# Varying a minibinder against adenylate kinase

The target is adenylate kinase: MLLHIIGASCSGTTTLGQHLSARLSRPFFDTDDFFWESTDPPFQIKRNPEVRNWLLTNALETHSDAIVSGSLLGWGEEWKPDAAVFLWIPADIRLERLKARELQRYGPEALTAPDRREAFEAFLTWAAQYDDPAFTGRSRRRQEEWLATLGCPVLKILGDTSVAERVERVTAWLTMLSGEPANTLP

The starting minibinder is: SRLERLFEQARKAKTMREFKRLYRMIMAEIREELAATGDLAAYNAAKRELDRILVEFLERMRQ

Computed backbone of the complex, before any changes:
């Protein structure tokens, strides 16, 4: 079974994917590992989209079971999951976690060094638009529209729930799929 | 070095099967070097070079 986990930045998709990988003994792939070139600090240089696609396809080629977290928009849409999980949390909580993650990744200078602060503020402004249905970038609306095109069962977990609770909901849901109809799209 | 020889072979690879084999060998080599030395800068530089070689390979395969 191929499982895709999607949501806004800092909605918990990577953490959920890692915990499910351990629980289900399935390989885990974070789309950020394919999207970005290897740099120090990380997340500075976007990889060529054809290279992203090749790397993802090559990594998944030998796996019939896998968990993929993150966006494939514009580069990885040919990969088709058997099931998908959508995570959403309130914007104020998500944006506070984005700030905290920036500090963890780049140190305290992420908010004080002029070039890093400018890049972070631009990213935060972009990320704040996720819940606006009129936003033309990577929005909740666009992710839900894309999920509707997948033709597989989709589980939506809405709200700031614990990773342990999310793991239990996903595992129970996957068991139910083996014996019950596909879940509801909201 | 062994890594330099693998890069040279990858730049000359003519088939996808050959390139995928060399890609795996290069990744194993640079991961092993990172584990032994802790040199993240060298690892990142090697990964970026491998990305460039991959772009060039894909361009050759399009012809």
């Amino acid at each position: 079974m191929l499982l895709h986990i999607i949501g806004a930045s800092c909605s918990g998709t990577t953490t959920l994917g890692q915990h499910l990988s351990a629980r289900l003994s399935r390989p885990f792939f974070d789309t950020d590992d394919f999207f970005w070139e290897s740099t120090d600090p990380p997340f500075q240089i976007k990889r060529n989209p054809e290279v992203r696609n090749w790397l993802l396809t090559n990594a998944l080629e030998t796996h019939s079971d896998a968990i993929v977290s993150g966006s494939l928009l514009g580069w990885g849409e040919e990969w088709k999951p058997d099931a998908a999980v959508f995570l959403w949390i309130p914007a104020d909580i998500r944006l506070e976690r984005l700030k905290a993650r920036e500090l963890q990744r780049y140190g305290p200078e992420a908010l004080t060094a002029p070039d890093r602060r400018e890049a972070f503020e631009a990213f935060l402004t972009w990320a704040a638009q996720y819940d606006d249905p009129a936003f033309t970038g990577r929005s909740r609306r666009r992710q839900e529209e894309w999920l509707a095109t997948l033709g597989c069962p989709v589980l939506k977990i809405l709200g700031d729930t614990s990773v342990a609770e999310r793991v239990e909901r996903v595992t129970a849901w996957l068991t139910m799929l083996s014996g019950e109809p596909a879940n509801t799209l909201p | 070095s062994r890594l330099e020889r693998l890069f040279e072979q990858a730049r000359k690879a003519k088939t996808m099967r050959e390139f995928k084999r060399l890609y795996r060998m290069i990744m194993a080599e640079i991961r092993e070097e990172l584990a032994a030395t802790g040199d993240l800068a060298a690892y990142n530089a090697a990964k970026r070079e491998l990305d460039r070689i991959l772009v060039e390979f894909l361009e050759r395969m399009r012809q």

All structures here, and all gains, losses and ties in binding, are computed rather than measured.

## Round 1: K20Y/Y23L/D51L

The starting design is our first reference. On its second helix, Lys20 lies against target Trp54 and forms a salt bridge with target Glu61, while Tyr23 rests on target Trp54 and Leu55. On its third helix, Asp51 pairs with target Arg47, close to the like charge of target Glu37.

Once K20Y/Y23L/D51L is made, the predicted interaction with the target is severely undermined. The variant cannot be placed reliably, so its contacts are unknown. Losing salt bridges along with an aromatic ring is a plausible cause, but no single change can be blamed.

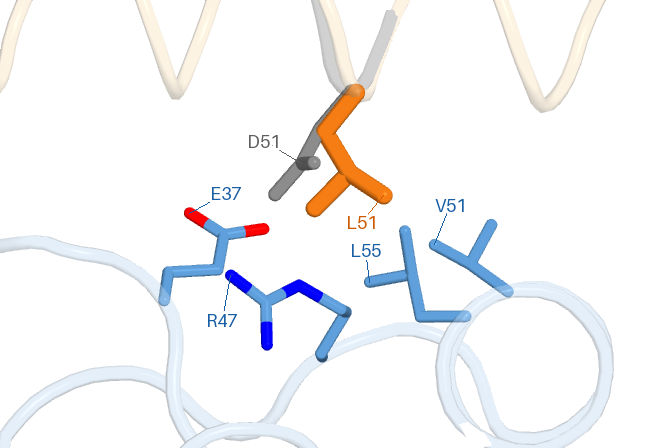
D51L is laid onto the reference pose near target Glu37, Arg47, Val51 and Leu55, with the old side chain gray, the new one orange and target residues blue. Only one of the repeated predictions is pictured each time, with dashes for its possible hydrogen bonds; a bond that most other predictions lack is treated as absent in the text.

## Round 2: Y23I/L40N/D51Q

Binder Tyr23, which covers target Trp54 and Leu55, becomes a branched isoleucine. Binder Asp51, the partner of target Arg47, becomes a neutral amide, as does Leu40, a third-helix residue with no consistent target contact.

With Y23I/L40N/D51Q, the binder is predicted to hold the target far less tightly. No dependable arrangement of the complex emerges. As in round 1, the ring at 23 and the charge at 51 are both gone, which suggests that at least one matters, though L40N may add to the cost.

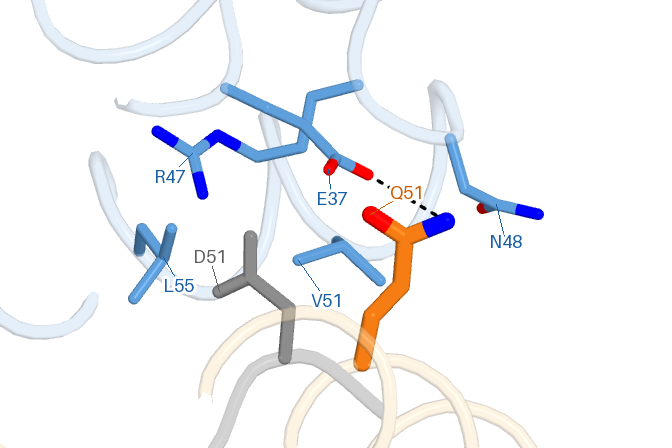
D51Q is shown with target Glu37, Arg47, Asn48, Val51 and Leu55.

## Round 3: M16V

Met16, near the start of the binder's second helix, leans on target Trp54.

Engineered into the reference, M16V loosens predicted binding, and the binder's position becomes uncertain. Valine is also hydrophobic, but it is shorter and branches next to the backbone, so it probably cannot follow the tryptophan ring as flexible methionine does.

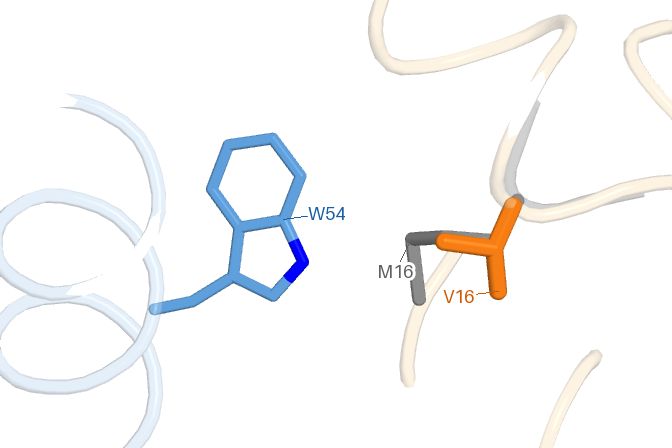
M16V is shown beside target Trp54.

## Round 4: R31E

Arg31 lies farther along the binder's second helix and makes no lasting contact with the target. This change reverses its charge.

Comparing R31E with the reference for predicted binding gives a large advantage to the variant. Glu31 makes no lasting contact either, so the interface does not explain the gain. One possibility is that an acid eases repulsion within a binder rich in arginine and lysine. R31E is carried forward in the new reference.

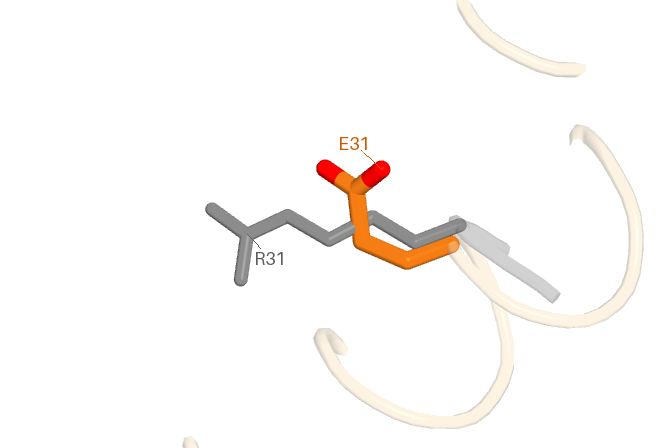
R31E is shown with no target residue near enough to draw.

## Round 5: Y23F/L54D/L58H

On the binder's third helix, Leu54 nestles among target Val51, Trp54 and Leu55, and Leu58 meets target Glu50 and Trp54. Both become polar, while binder Tyr23, next to target Trp54 and Leu55, loses its hydroxyl.

With Y23F/L54D/L58H, the modelled complex seems much more loosely bound, and its geometry is unresolved. Aspartate at 54 is a natural suspect, because burying a charge against nonpolar side chains is costly, but this round cannot separate the three changes.

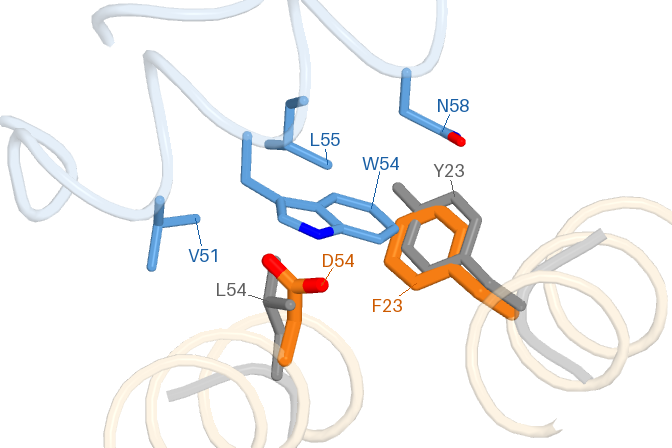
L54D and Y23F are laid onto the reference pose with target Val51, Trp54, Leu55 and Asn58.

## Round 6: K47Q

Lys47, on the binder's third helix, lies against Ser38 in a target loop. Glutamine is polar too, but shorter and uncharged.

Adding K47Q to the binder is expected to make binding much weaker. There is no trustworthy placement from which to read new contacts. Lysine's reach, its positive charge or both may suit this loop, which carries the acidic target residues Glu37 and Asp40.

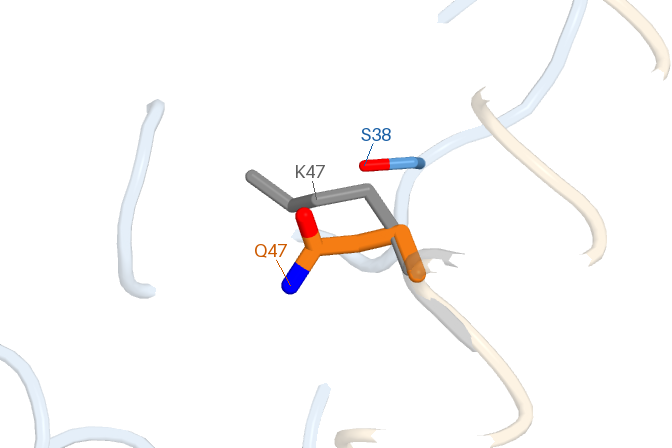
K47Q is laid onto the reference pose beside target Ser38.

## Round 7: K47I

The same binder lysine, in contact with target Ser38, now gives way to a hydrophobic, branched side chain.

Once K47I is made, the computed interaction is greatly weakened. Ile47 still touches target Ser38, so simply keeping that contact is not enough. With both a polar and a nonpolar replacement faring badly, the likely requirement is something both lack, such as lysine's charge or length.

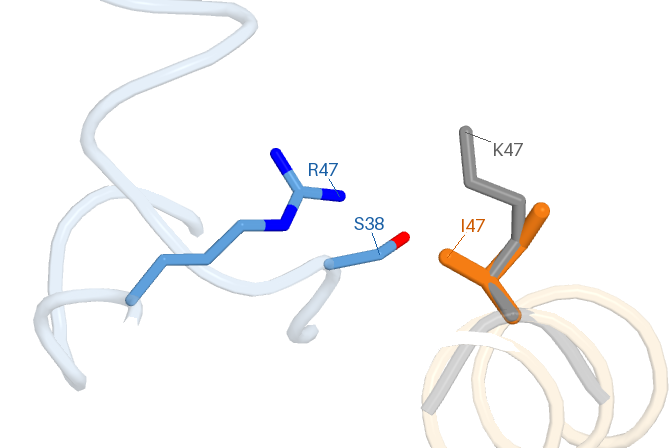
K47I is shown with target Ser38 and Arg47.

## Round 8: L50I

Leu50 sits on the binder's third helix without steadily engaging the target. Isoleucine has the same atoms, with the branch moved toward the backbone.

With L50I, the binder appears in the prediction to bind less tightly. Ile50 does not engage the target either, so contacts offer no explanation. The altered shape may disturb packing between the binder's own helices.

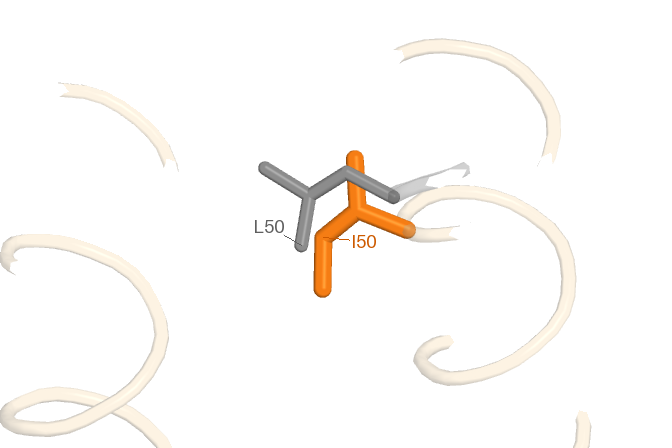
L50I is shown with no target residue within drawing range.

## Round 9: N44Q

In the reference, Asn44 on the binder's third helix rests against target loop residues Ser38 and Thr39. Glutamine keeps the amide and extends it by one carbon.

Built into the reference, N44Q loosens modelled binding. Gln44 touches the same target residues, so the loss has no obvious source. The longer, more flexible chain may position its amide less well against the loop.

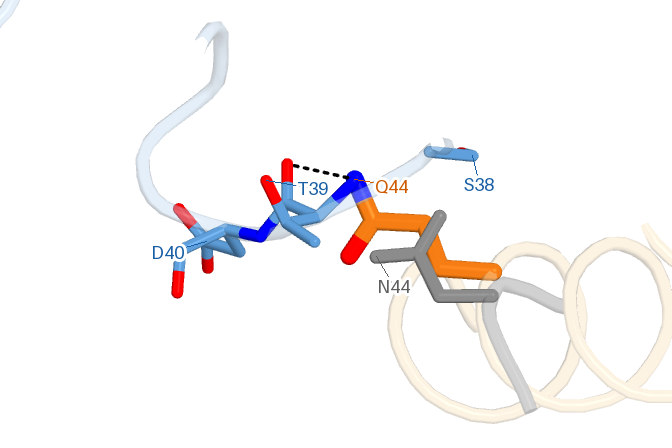
N44Q is shown with target Ser38, Thr39 and Asp40.

## Round 10: K20R

Binder Lys20 runs along target Trp54 and pairs its charge with target Glu61. Arginine keeps that charge but spreads it over a broad, flat group.

Between K20R and the reference, predicted binding strongly favors the reference. The variant has no well-defined position on the target. Positive charge alone seems insufficient here, and lysine's slimmer shape may be what lets it fit the ring and the acid at once.

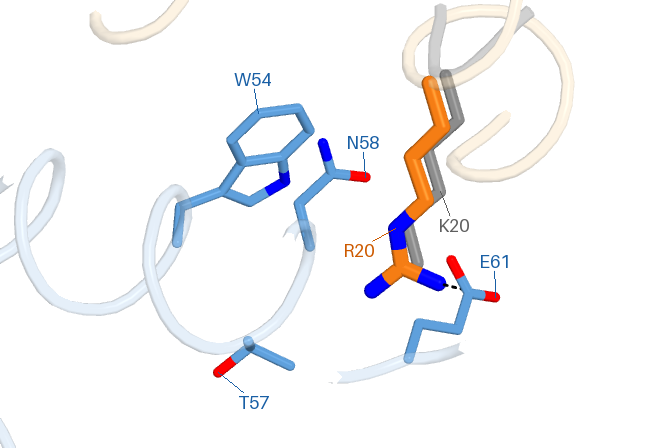
K20R is shown with target Trp54, Thr57, Asn58 and Glu61.

## Round 11: N44F

Binder Asn44, the small amide beside target Ser38 and Thr39, becomes a large aromatic residue.

With N44F, the computed complex seems more loosely bound. Yet Phe44 keeps those neighbors and also reaches target Asp40, while binder Lys47 gains a hydrogen bond to target Ser38 and binder Leu58 gains contact with target Val51. Extra contacts need not help: a nonpolar ring may shield this polar loop from water without replacing the lost hydrogen bonds.

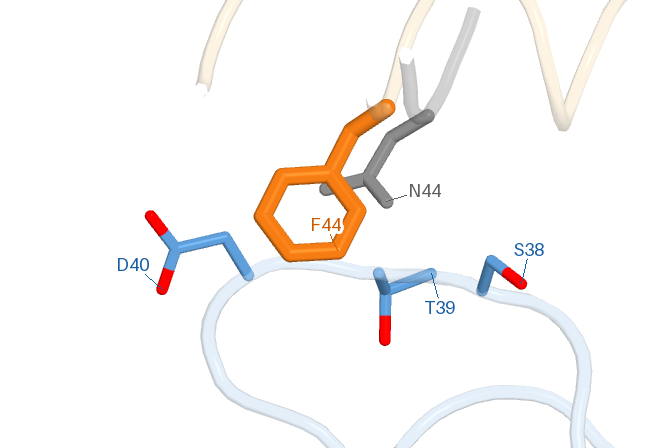
N44F is shown with target Ser38, Thr39 and Asp40.

## Round 12: F19Y

Phe19, on the binder's second helix, sits against target Trp54. Tyrosine adds a hydroxyl to its ring.

Adding F19Y to the binder should, by prediction, make binding tighter. Tyr19 meets the same tryptophan and gains no new partner, so the cause is unclear. The hydroxyl may suit a partly exposed edge of the interface. The reference now carries F19Y/R31E.

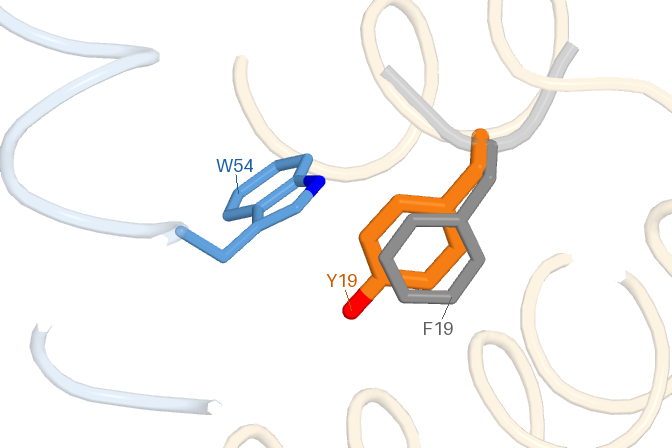
F19Y is shown beside target Trp54.

## Round 13: E32R

Glu32, on the binder's second helix, has no regular partner on the target. This change turns its negative charge positive.

Once E32R is made, the predicted interaction stays about as it is in the reference. Arg32 finds no regular partner either, and the change is not kept. Since charge reversal matters so much at neighboring position 31, that earlier effect probably depends on local surroundings more than on net charge.

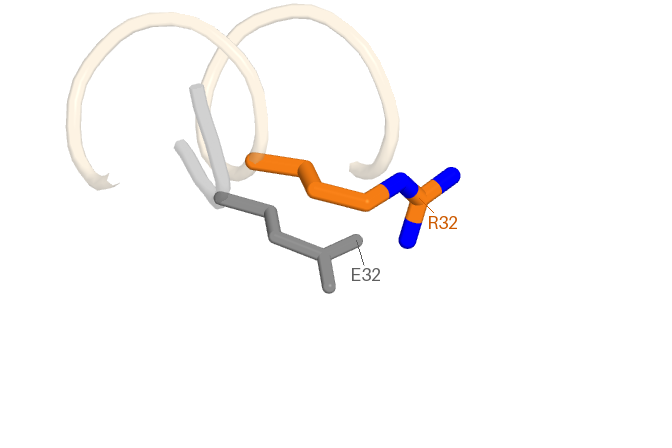
E32R is shown with no target residue close enough to appear.

## Round 14: L54P

Binder Leu54, seated against target Val51, Trp54 and Leu55, becomes proline.

With L54P, the binder is expected to grip the target far less tightly, and it cannot be positioned with confidence. Proline lacks the backbone hydrogen that helical hydrogen bonding needs, so it likely distorts the third helix while also removing much of leucine's hydrophobic surface.

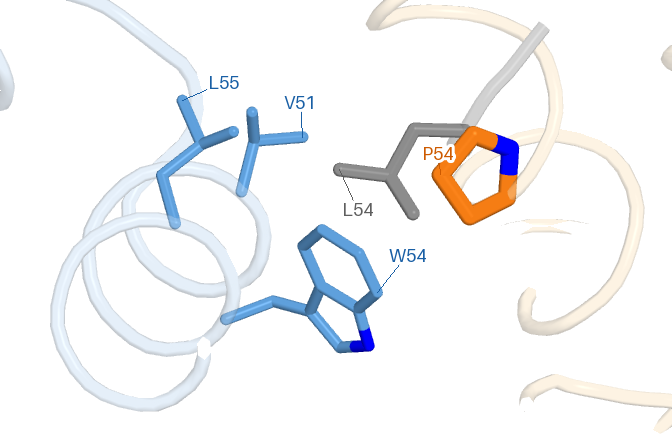
L54P is laid onto the reference pose with target Val51, Trp54 and Leu55.

## Round 15: Y19F/L54I/V55A

Binder Tyr19, against target Trp54, returns to phenylalanine. Binder Leu54, among target Val51, Trp54 and Leu55, becomes isoleucine. Its third-helix neighbor Val55, which only grazes target Asn48 and Val51, shrinks to alanine.

With Y19F/L54I/V55A, the modelled complex seems more tightly bound. All three positions keep their partners, so contacts do not reveal why. Isoleucine may fit the hydrophobic patch well, and alanine favors a helix more than valine does, but no change can be credited alone. Nor does this show that undoing F19Y helps, since the other changes could outweigh a loss there. This variant becomes the reference.

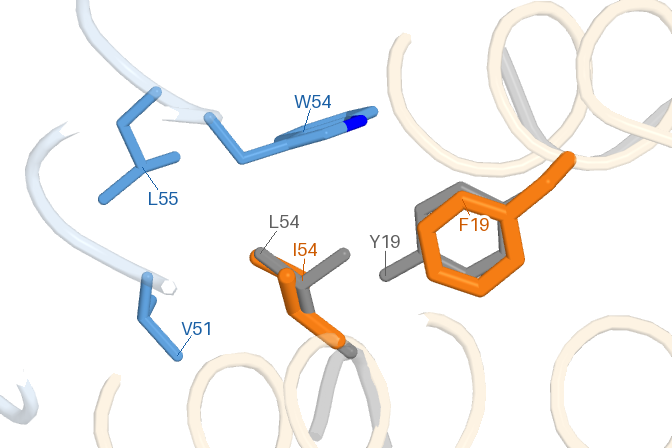
L54I and Y19F are shown with target Val51, Trp54 and Leu55.

## Round 16: Y23F

Binder Tyr23, lying on target Trp54 and Leu55, loses its hydroxyl, this time with no accompanying change.

Set against the reference for predicted binding, Y23F is roughly a tie. Phe23 keeps the same contacts, suggesting that the ring does the work and the hydroxyl adds little. It also makes Y23F a less likely cause of the loss in round 5. The reference keeps Tyr23.

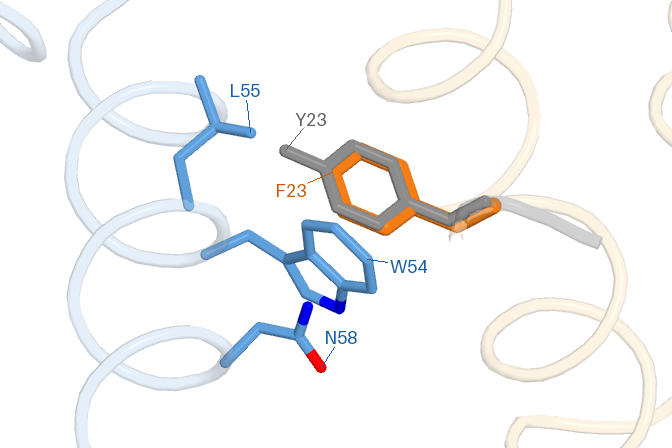
Y23F is shown with target Trp54, Leu55 and Asn58.

## The best design and what the predictions favor

The top-ranked design carries R31E/L54I/V55A and is predicted to bind far better than the start, with a confidently modelled interface.

Its sequence is: SRLERLFEQARKAKTMREFKRLYRMIMAEIEEELAATGDLAAYNAAKRELDRIIAEFLERMRQ

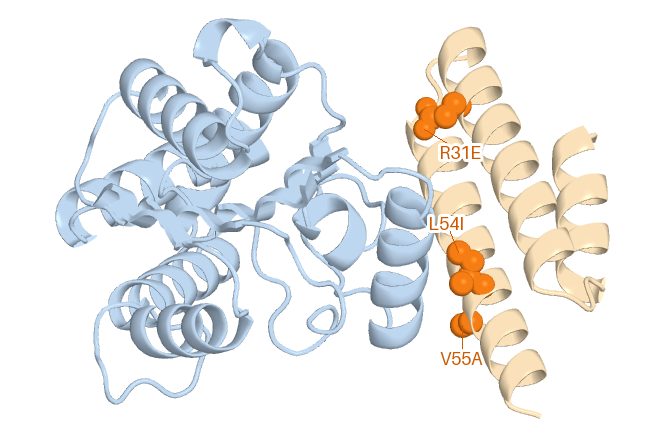
The final complex is shown with the target pale blue, the binder pale orange and side chains that differ from the start as orange spheres.

The predictions favor a hydrophobic cradle around target Trp54, formed by binder Met16, Phe19, Tyr23, Ile54 and Leu58 and extending over target Val51 and Leu55. Methionine is preferred to valine at binder position 16, either phenylalanine or tyrosine serves at 19 and 23, and leucine or isoleucine suits 54.

Around this center, the modelled charges are complementary: binder Lys20 pairs with target Glu61, binder Asp51 with target Arg47, and binder Arg62 with target Glu50. At the target loop, Ser38 forms hydrogen bonds with binder Asn44 and, through its backbone, binder Arg48, while binder Lys47 lies alongside. Lysine is favored at binder positions 20 and 47, and a small amide at 44. The roles of binder Arg48 and Arg62 rest on the structure alone, since neither is varied. Away from the interface, the binder fares better with glutamate at 31 and leucine at 50.

The predictions argue against a charge or proline at binder position 54, extra bulk at 44, and removing the ring at 23 together with the acid at 51. They also warn against assuming that a similar side chain is a safe one, as K20R, N44Q and L50I each weaken computed binding.